# Minibinder variants against an invasion associated locus B family protein

The target is an invasion associated locus B family protein from Hyphomicrobiales, possibly one domain of it.

Target sequence: MRNFMTLIAATSVAMSSATAAYAQNQNPLPKASDVLVRYGDDIEGWTVYANQTRGDCLIVRQDGPSSVQMGVTTNQEVGYLGVFTKVDIGLQNGNQSQIFVSIDGHLYEGVATSLSGELKGGYSGGYILTDDPKFKRDVAKKYTMIVFPETKGAFVVDLKGTYKAMAMGRKCLKQ

Starting binder: MDEEEMSEEEKEVLKLYRAVNKEFAEVLIFLFSKVGEASRKGDKKRYKLWSRYLKRFLRTYQRTMEFFDEILEELEEEREA

This is the structural model for those sequences.
């Protein structure tokens, strides 16, 4: 029986490779014990946080049962995308899963590290590490992201305001 | 895109760009769902059919967004000339 990931890889679906998923860093997401403080005003649904415990910053968008975070790894060498949903999408904690993210119809294939057993509030999800400059530019400049389009838990992220929110995030990093 | 310095024409185009983009995202989710359904059922005929539709739509989506990108770039250049 073919699985959904085999379909995507085998059917010649147009894909832009992300050279993400470096094992260089551990979990880049804020820990529950970290002290997060808002940095500036919300920007079109995006909130910038300063992580006072680690001295870094991230941007967050929450839309109903779904949430995304973007930031940099602790050593600031690569970016990350954290993706979370209350919908059960079959992720098992600690596993790496191939996932898709679409930005304005351009597919990005990544490897997500699942944290589903570690998340509070009934969320499941994980993170993707990426150093792909095309992905970074698309997140800042394009308009519609789809996370997990290959699952029943697919959700849409409005990228309006990301350029300004990412700029505020960079300002936050310099403080 | 940064709206602070946009003309009224640029704002009108951007509004349509966003609206079309949202509808195309819904179509993409639908196509992925149909492929997934066929895969779970082991239906090779439907799997091949919906995979072809998904592949064609991805190209259409990309080309349509490129159309809007081009218009906005041209309007920005005219405003700055």
């Amino acid at each position: 029986m073919r699985n959904f990931m085999t379909l995507i890889a085998a059917t010649s679906v147009a894909m832009s490779s992300a050279t993400a998923a470096y094992a260089q860093n551990q979990n880049p997401l804020p820990k529950a014990s970290d002290v997060l403080v808002r940095y500036g005003d919300d920007i079109e649904g995006w909130t910038v946080y300063a992580n006072q415990t680690r001295g870094d910053c991230l941007i967050v968008r929450q839309d109903g049962p779904s949430s995304v975070q973007m930031g940099v790894t602790t050593n600031q060498e690569v970016g990350y995308l954290g993706v979370f949903t209350k919908v059960d999408i079959g992720l098992q904690n600690g596993n790496q899963s191939q996932i898709f993210v679409s930005i304005d119809g351009h597919l990005y294939e990544g490897v997500a590290t699942s944290l589903s057993g570690e998340l509070k509030g009934g969320y499941s999800g994980g993170y993707i590490l990426t150093d792909d400059p095309k992905f970074k530019r698309d997140v800042a400049k394009k308009y519609t992201m789809i996370v997990f389009p290959e699952t029943k838990g697919a959700f849409v992220v409005d990228l309006k305001g990301t350029y300004k929110a990412m700029a505020m995030g960079r300002k936050c990093l310099k403080q | 895109m940064d709206e602070e310095e946009m003309s009224e024409e640029e704002k009108e185009v951007l509004k349509l760009y966003r609206a079309v983009n949202k509808e195309f995202a819904e179509v993409l989710i639908f196509l992925f769902s149909k492929v997934g359904e066929a895969s779970r059922k082991g239906d090779k005929k439907r799997y091949k059919l919906w995979s072809r539709y998904l592949k064609r739509f991805l190209r259409t989506y990309q080309r349509t967004m490129e159309f809007f990108d081009e218009i906005l770039e041209e309007l920005e250049e005219e405003r700055e000339a």

All structures and binding effects described here are computed predictions, not measurements.

Variant 1. Swapping the binder's methionine 65 to glycine and aspartate 69 to glutamine likely makes it neither tighter nor looser. Position 65 stops touching target Asp104, and Gln69 only grazes target Lys142, where Asp69 forms a salt bridge. New contacts, including a hydrogen bond from binder Tyr17 to target Asp104, may compensate. The starting design remains the current lead.

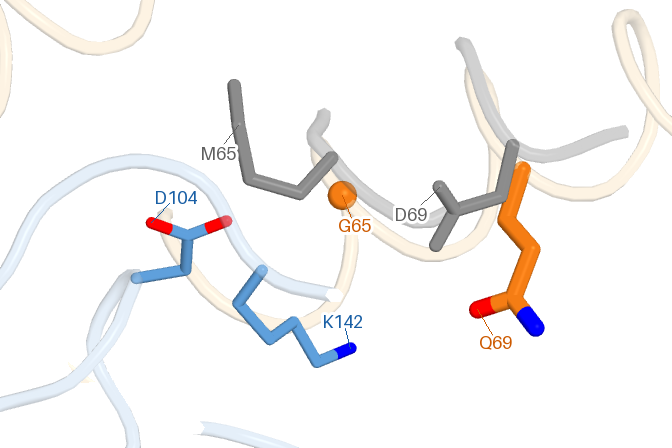
Aspartate 69 to glutamine and methionine 65 to glycine near target Asp104 and Lys142, with old side chains gray, new ones orange and target residues blue. Dashes in these pictures mark polar contacts in a single prediction; the text goes by what most predictions agree on, which may be fewer bonds.

Variant 2. With leucine 14 to arginine, leucine 28 to phenylalanine and lysine 44 to alanine, the binder's predicted hold loosens sharply. In the current lead, Leu14 rests on target Tyr143 and Leu28 on target Ile146, while Lys44 has no stable partner. The variant cannot be placed reliably, perhaps because added charge or bulk upsets these hydrophobic contacts.

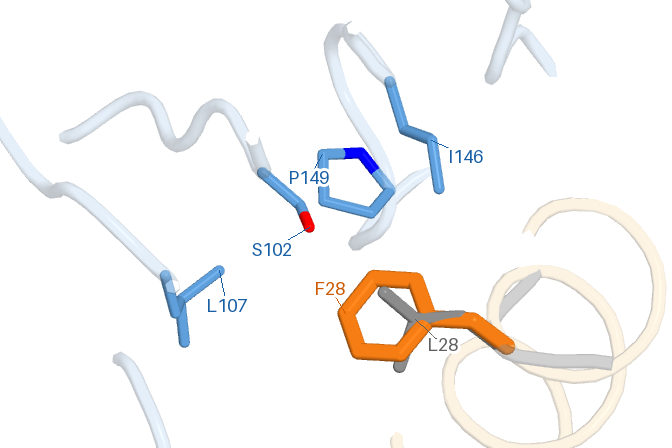
Leucine 28 to phenylalanine near target Leu107, Ile146 and Pro149.

Variant 3. The binder with arginine 18 to lysine and tyrosine 61 to arginine is a much weaker predicted hit than the current lead. Its binding geometry is uncertain. Before the swaps, Arg18 lies against target Tyr143 and Lys160, and Tyr61 covers target Asp104 and Gly105, a loop that may suit a flat ring better than a flexible chain.

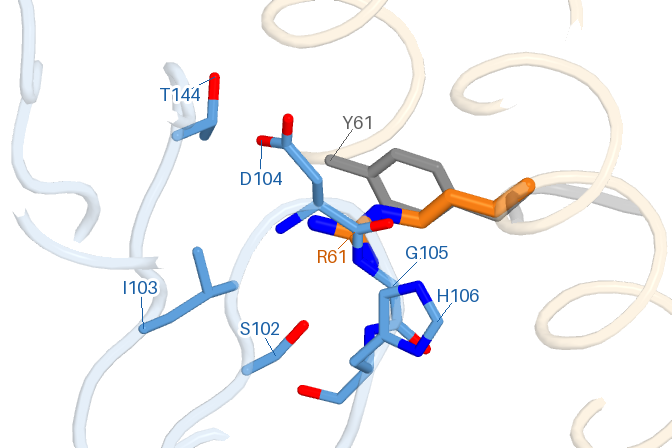
Tyrosine 61 to arginine, overlaid on the earlier pose, near target Asp104 and Gly105.

Variant 4. For lysine 22 to arginine and phenylalanine 32 to leucine, the prediction is greatly weakened binding. Lys22 only brushes target Thr144, but Phe32, also in the binder's first helix, nestles among target Phe4, Ile8, Leu107, Pro149 and Glu150. Leucine may fit that site poorly, though there is no dependable pose to check.

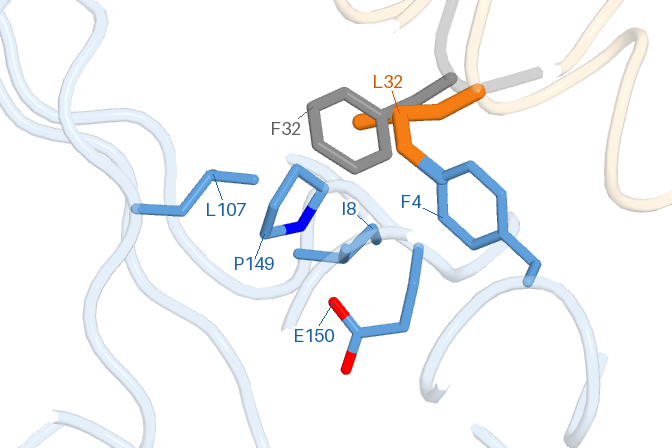
Phenylalanine 32 to leucine among target Phe4, Ile8, Leu107, Pro149 and Glu150.

Variant 5. Modeling suggests that, with glutamate 3 to glycine and phenylalanine 32 to tyrosine, the binder loses much of its affinity. No convincing complex emerges. The binder's loop residue Glu3 hardly reaches target Lys160, so the likelier cause is the hydroxyl added in the largely nonpolar surroundings of position 32.

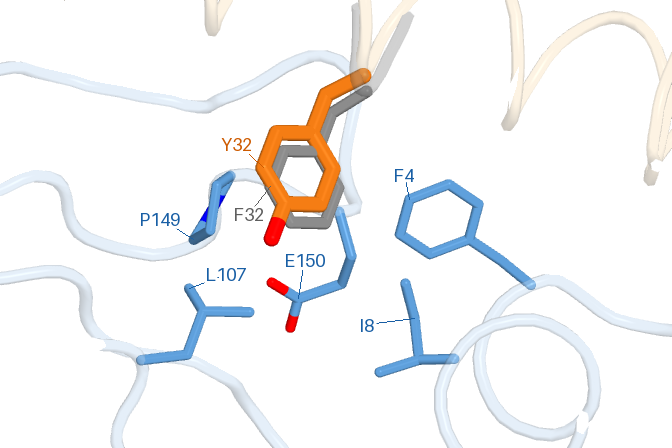
Phenylalanine 32 to tyrosine, overlaid on the earlier pose, near target Leu107, Pro149 and Glu150.

Variant 6. Swapping glutamate 4 to glutamine and tyrosine 61 to glutamine likely makes the binder far looser than the current lead. Glu4 merely skims target Lys164, which points toward loss of the Tyr61 ring over target Asp104 and Gly105. The new contacts cannot be assigned with confidence.

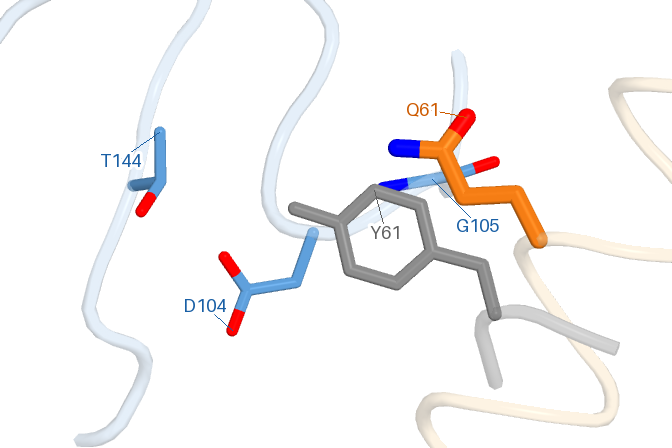
Tyrosine 61 to glutamine near target Asp104, Gly105 and Thr144.

Variant 7. With aspartate 43 to glutamate and tyrosine 61 to leucine, the modeled hold on the target loosens greatly. The binder finds no reliable placement. Its loop residue Asp43 has no lasting target contact to lose, suggesting that hydrophobicity alone cannot replace tyrosine at position 61.

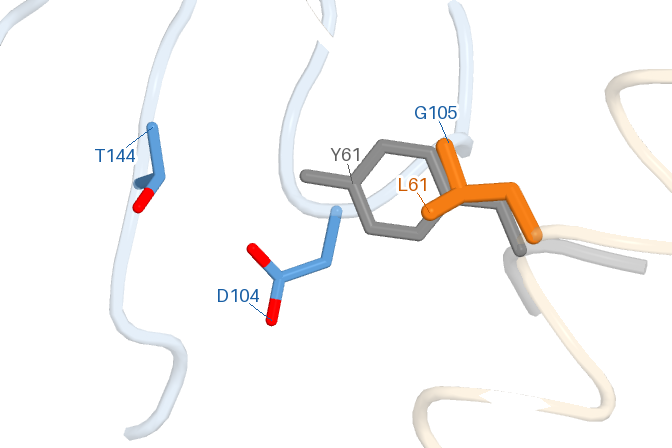
Tyrosine 61 to leucine near target Asp104, Gly105 and Thr144.

Variant 8. The binder with asparagine 21 to aspartate and glycine 36 to leucine is a much stronger predicted hit and becomes the current lead. Gly36 scarcely meets target Phe4, whereas Leu36 packs against target Glu150 and Thr151. Asp21 keeps the hydrogen bond to target Thr144 and adds packing there, but trades its bond to target Asp104 for a close like charge. Binder Tyr17 gains a hydrogen bond to target Lys142, and binder Gln62 a backbone one to target Asp104. Leucine plausibly adds buried surface and steadies the first helix, but neither swap is tested alone.

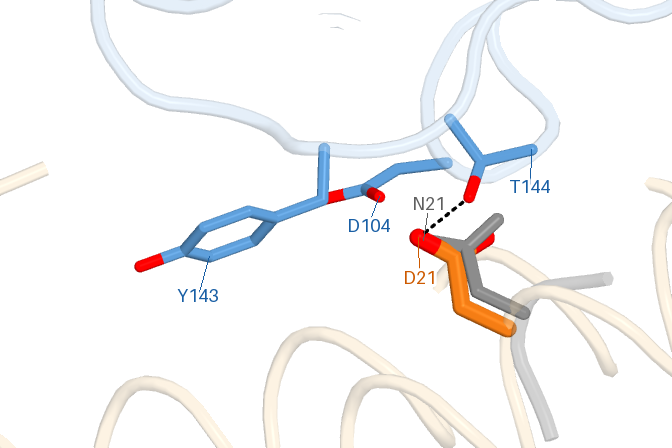
Asparagine 21 to aspartate near target Asp104, Tyr143 and Thr144.

Variant 9. For phenylalanine 32 to isoleucine and aspartate 69 to serine, computed binding is much weaker than the current lead's. The swaps remove a ring lying on target Leu107, Pro149 and Glu150 and a salt bridge to target Lys142, leaving no trustworthy pose. Variant 1 tolerates losing that bridge, so the ring probably matters more.

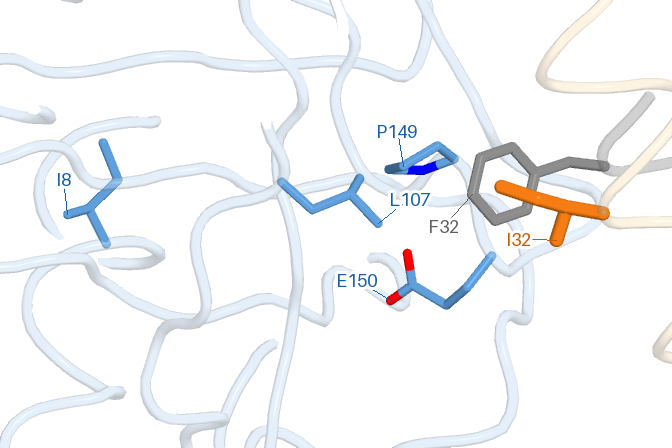
Phenylalanine 32 to isoleucine near target Leu107, Pro149 and Glu150.

Variant 10. Modeling suggests that arginine 18 to aspartate and glycine 42 to phenylalanine cost a great deal of affinity. In the current lead, Arg18 lies on target Tyr143 and forms a salt bridge with target Asp158, while Gly42 has no steady partner. Aspartate could turn that attraction into repulsion, although the variant's placement is unresolved.

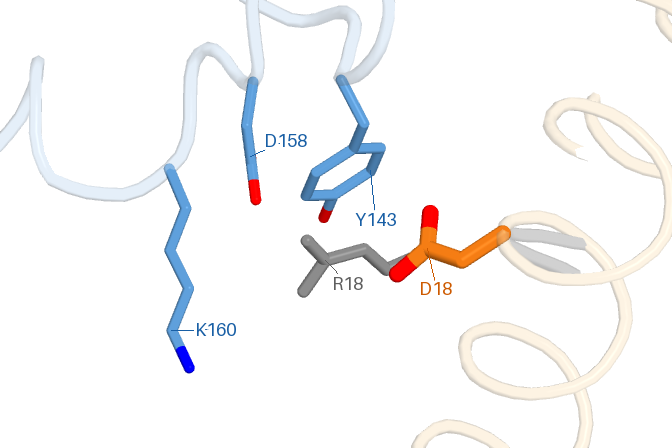
Arginine 18 to aspartate, overlaid on the earlier pose, near target Tyr143, Asp158 and Lys160.

Variant 11. Swapping aspartate 2 to asparagine, leucine 58 to methionine and threonine 60 to serine likely makes the binder tighter, and this becomes the current lead. Asn2 settles against target Tyr163, which Asp2 only grazes. Position 58, in the second helix, moves from target Gly105 to Leu107, a hydrophobic partner that may suit methionine's longer reach. Position 60 makes no steady contact either way, and binder Leu36 exchanges target Glu150 for Lys152. No single swap can be credited.

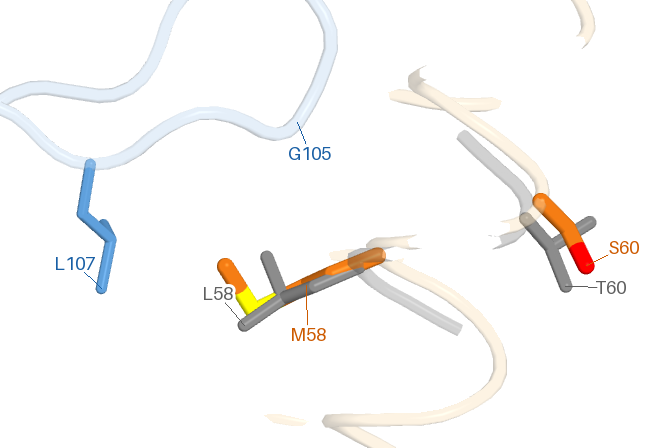
Leucine 58 to methionine and threonine 60 to serine, with target Gly105 and Leu107.

Variant 12. With asparagine 2 to lysine, arginine 18 to lysine and methionine 58 to glutamate, the expected hold loosens sharply. Lys2 leaves target Tyr163, and Glu58 gives up target Leu107. Lys18 stays on target Tyr143 but loses the bridge to target Asp158, so positive charge alone may not replace arginine.

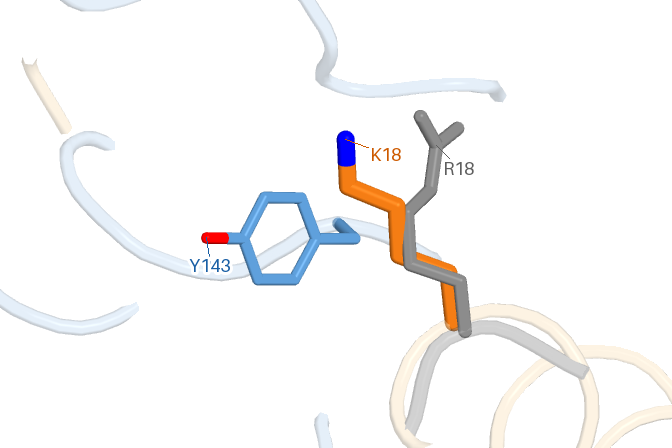
Arginine 18 to lysine near target Tyr143, with the old binder overlaid on the new pose.

Variant 13. The binder with leucine 14 to isoleucine, arginine 18 to histidine and aspartate 21 to glutamate is a far weaker predicted hit. Ile14 and His18 still touch target Tyr143, and Glu21 still bonds to target Thr144. However, the bridge to target Asp158 disappears, the binder shifts, and its Leu36 leaves target Thr151 and Lys152, which together may explain the drop.

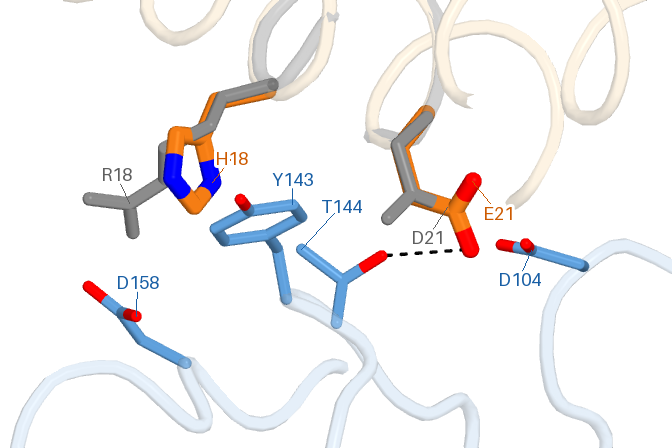
Aspartate 21 to glutamate and arginine 18 to histidine near target Tyr143, Thr144 and Asp158, with the old binder overlaid.

Variant 14. For tyrosine 17 to arginine, leucine 28 to glutamate and aspartate 69 to tyrosine, the prediction is weakened binding. Arg17 gains a salt bridge to target Asp104, and Glu28 a hydrogen bond to target Ser102. Yet positions 17 and 69 both release target Lys142, and binder Phe32 loses target Leu107. Placing a charge against the nonpolar target Ile146 may add to the cost.

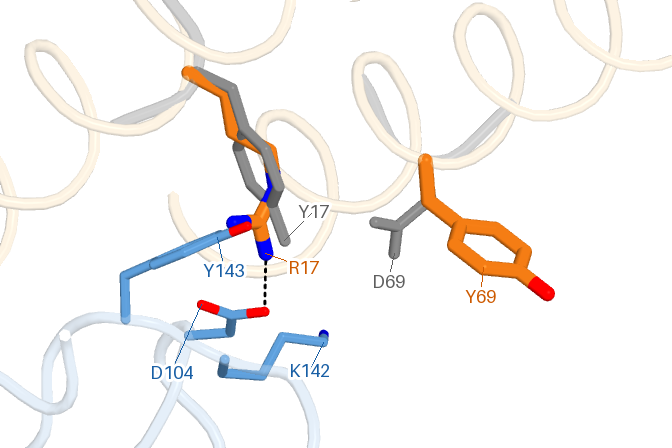
Tyrosine 17 to arginine and aspartate 69 to tyrosine near target Asp104, Lys142 and Tyr143, with the old binder overlaid.

Variant 15. Modeling suggests a large affinity loss with aspartate 21 to glutamate, phenylalanine 32 to isoleucine and methionine 65 to isoleucine. In the current lead, these positions touch target Thr144, Pro149 and Asp104, respectively, among others. Beta-branched isoleucines may fit the helices and their partners poorly, but no credible pose shows the cause.

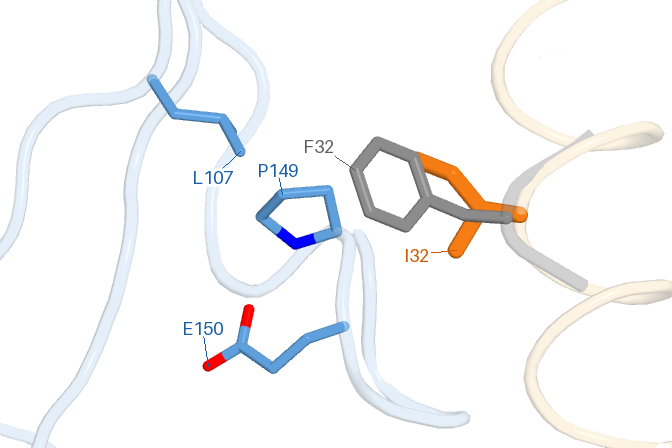
Phenylalanine 32 to isoleucine, overlaid on the earlier pose, near target Leu107, Pro149 and Glu150.

Variant 16. Swapping methionine 1 to phenylalanine, phenylalanine 32 to tyrosine and tyrosine 61 to glutamine likely makes the binder much looser. Phe1 gains packing on target Tyr143, but binder Tyr32 and Met58 both lose target Leu107. Gln61 still touches target Asp104 and Gly105, yet neighboring binder Gln62 loses its backbone bond to target Asp104, suggesting poorer seating on that loop.

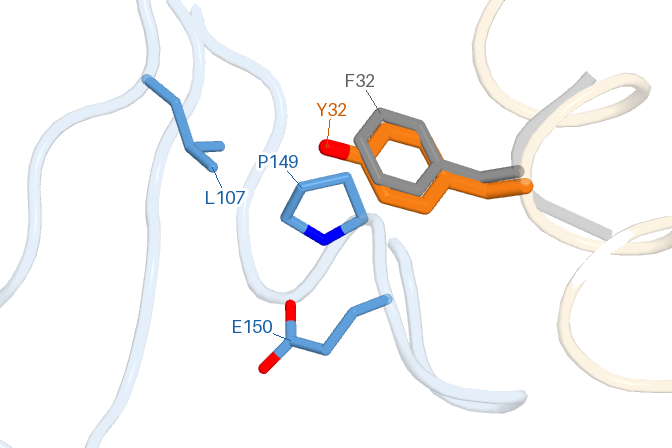
Phenylalanine 32 to tyrosine near target Leu107, Pro149 and Glu150.

Variant 17. With methionine 58 to leucine and tyrosine 61 to glutamine, the predicted hold loosens greatly. Both positions keep their partners and Leu58 adds target Gly105, so local contacts do not explain the result. The binder does shift, parting its Ile29 from target Ile146 and its Leu36 from target Thr151.

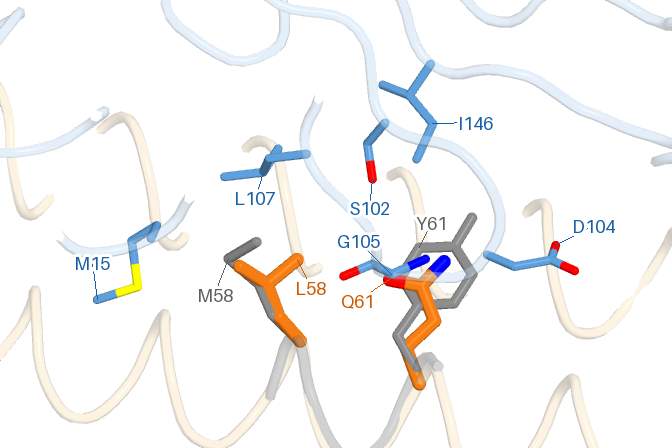
Tyrosine 61 to glutamine and methionine 58 to leucine near target Asp104, Gly105 and Leu107, with the old binder overlaid.

Variant 18. The binder with arginine 40 to lysine, methionine 58 to aspartate and glutamine 62 to aspartate is a much weaker predicted hit. It cannot be placed confidently. Position 40, previously near target Lys152, stays positive. The short, charged aspartates probably cannot reproduce Met58's packing on target Leu107 or Gln62's hydrogen bond to the backbone of target Gly105.

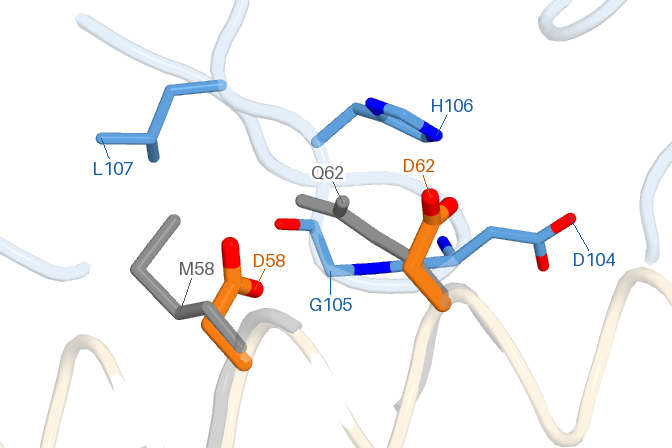
Glutamine 62 to aspartate and methionine 58 to aspartate, overlaid on the earlier pose, near target Asp104 through Leu107.

The best design is variant 11, which also carries the swaps of variant 8. It has a confidently modeled interface and is predicted to bind far better than the start.

Final binder: MNEEEMSEEEKEVLKLYRAVDKEFAEVLIFLFSKVLEASRKGDKKRYKLWSRYLKRFMRSYQRTMEFFDEILEELEEEREA

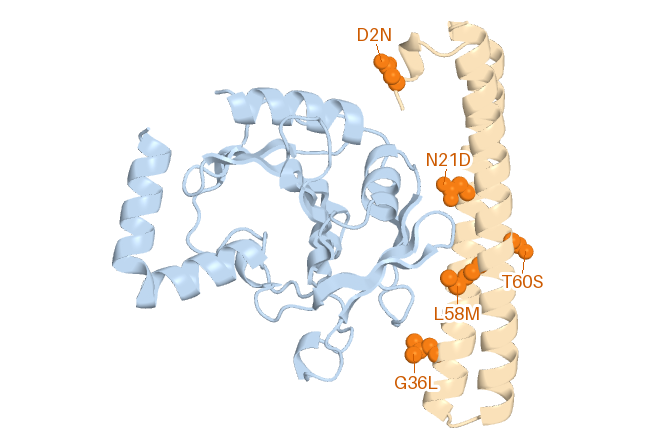
The final complex, with the target pale blue, the binder pale orange and side chains that differ from the start as orange spheres.

The predictions favor a hydrophobic face on the binder's first helix: Leu14 and Tyr17 on target Tyr143; Ala25, Leu28 and Ile29 on target Ile146; Phe32 on target Leu107, Pro149 and Glu150; and Leu36 on target Thr151 and Lys152. Alongside it, they favor Arg18 pairing with target Asp158, Asp21 bonding to target Thr144 and, in the terminal loop, Asn2 against target Tyr163. On the second helix, they favor Met58 reaching target Leu107, with the Tyr61 ring and Gln62's hydrogen bonds engaging target Asp104 and Gly105. Binder positions 65 and 69 tolerate at least one paired change.

The predictions argue against replacing binder Arg18, Phe32 or Tyr61, even with similar residues, against lengthening Asp21 to glutamate, and against acidic side chains at binder positions 28 and 58. Every variant combines swaps, so these preferences for individual positions remain inferences.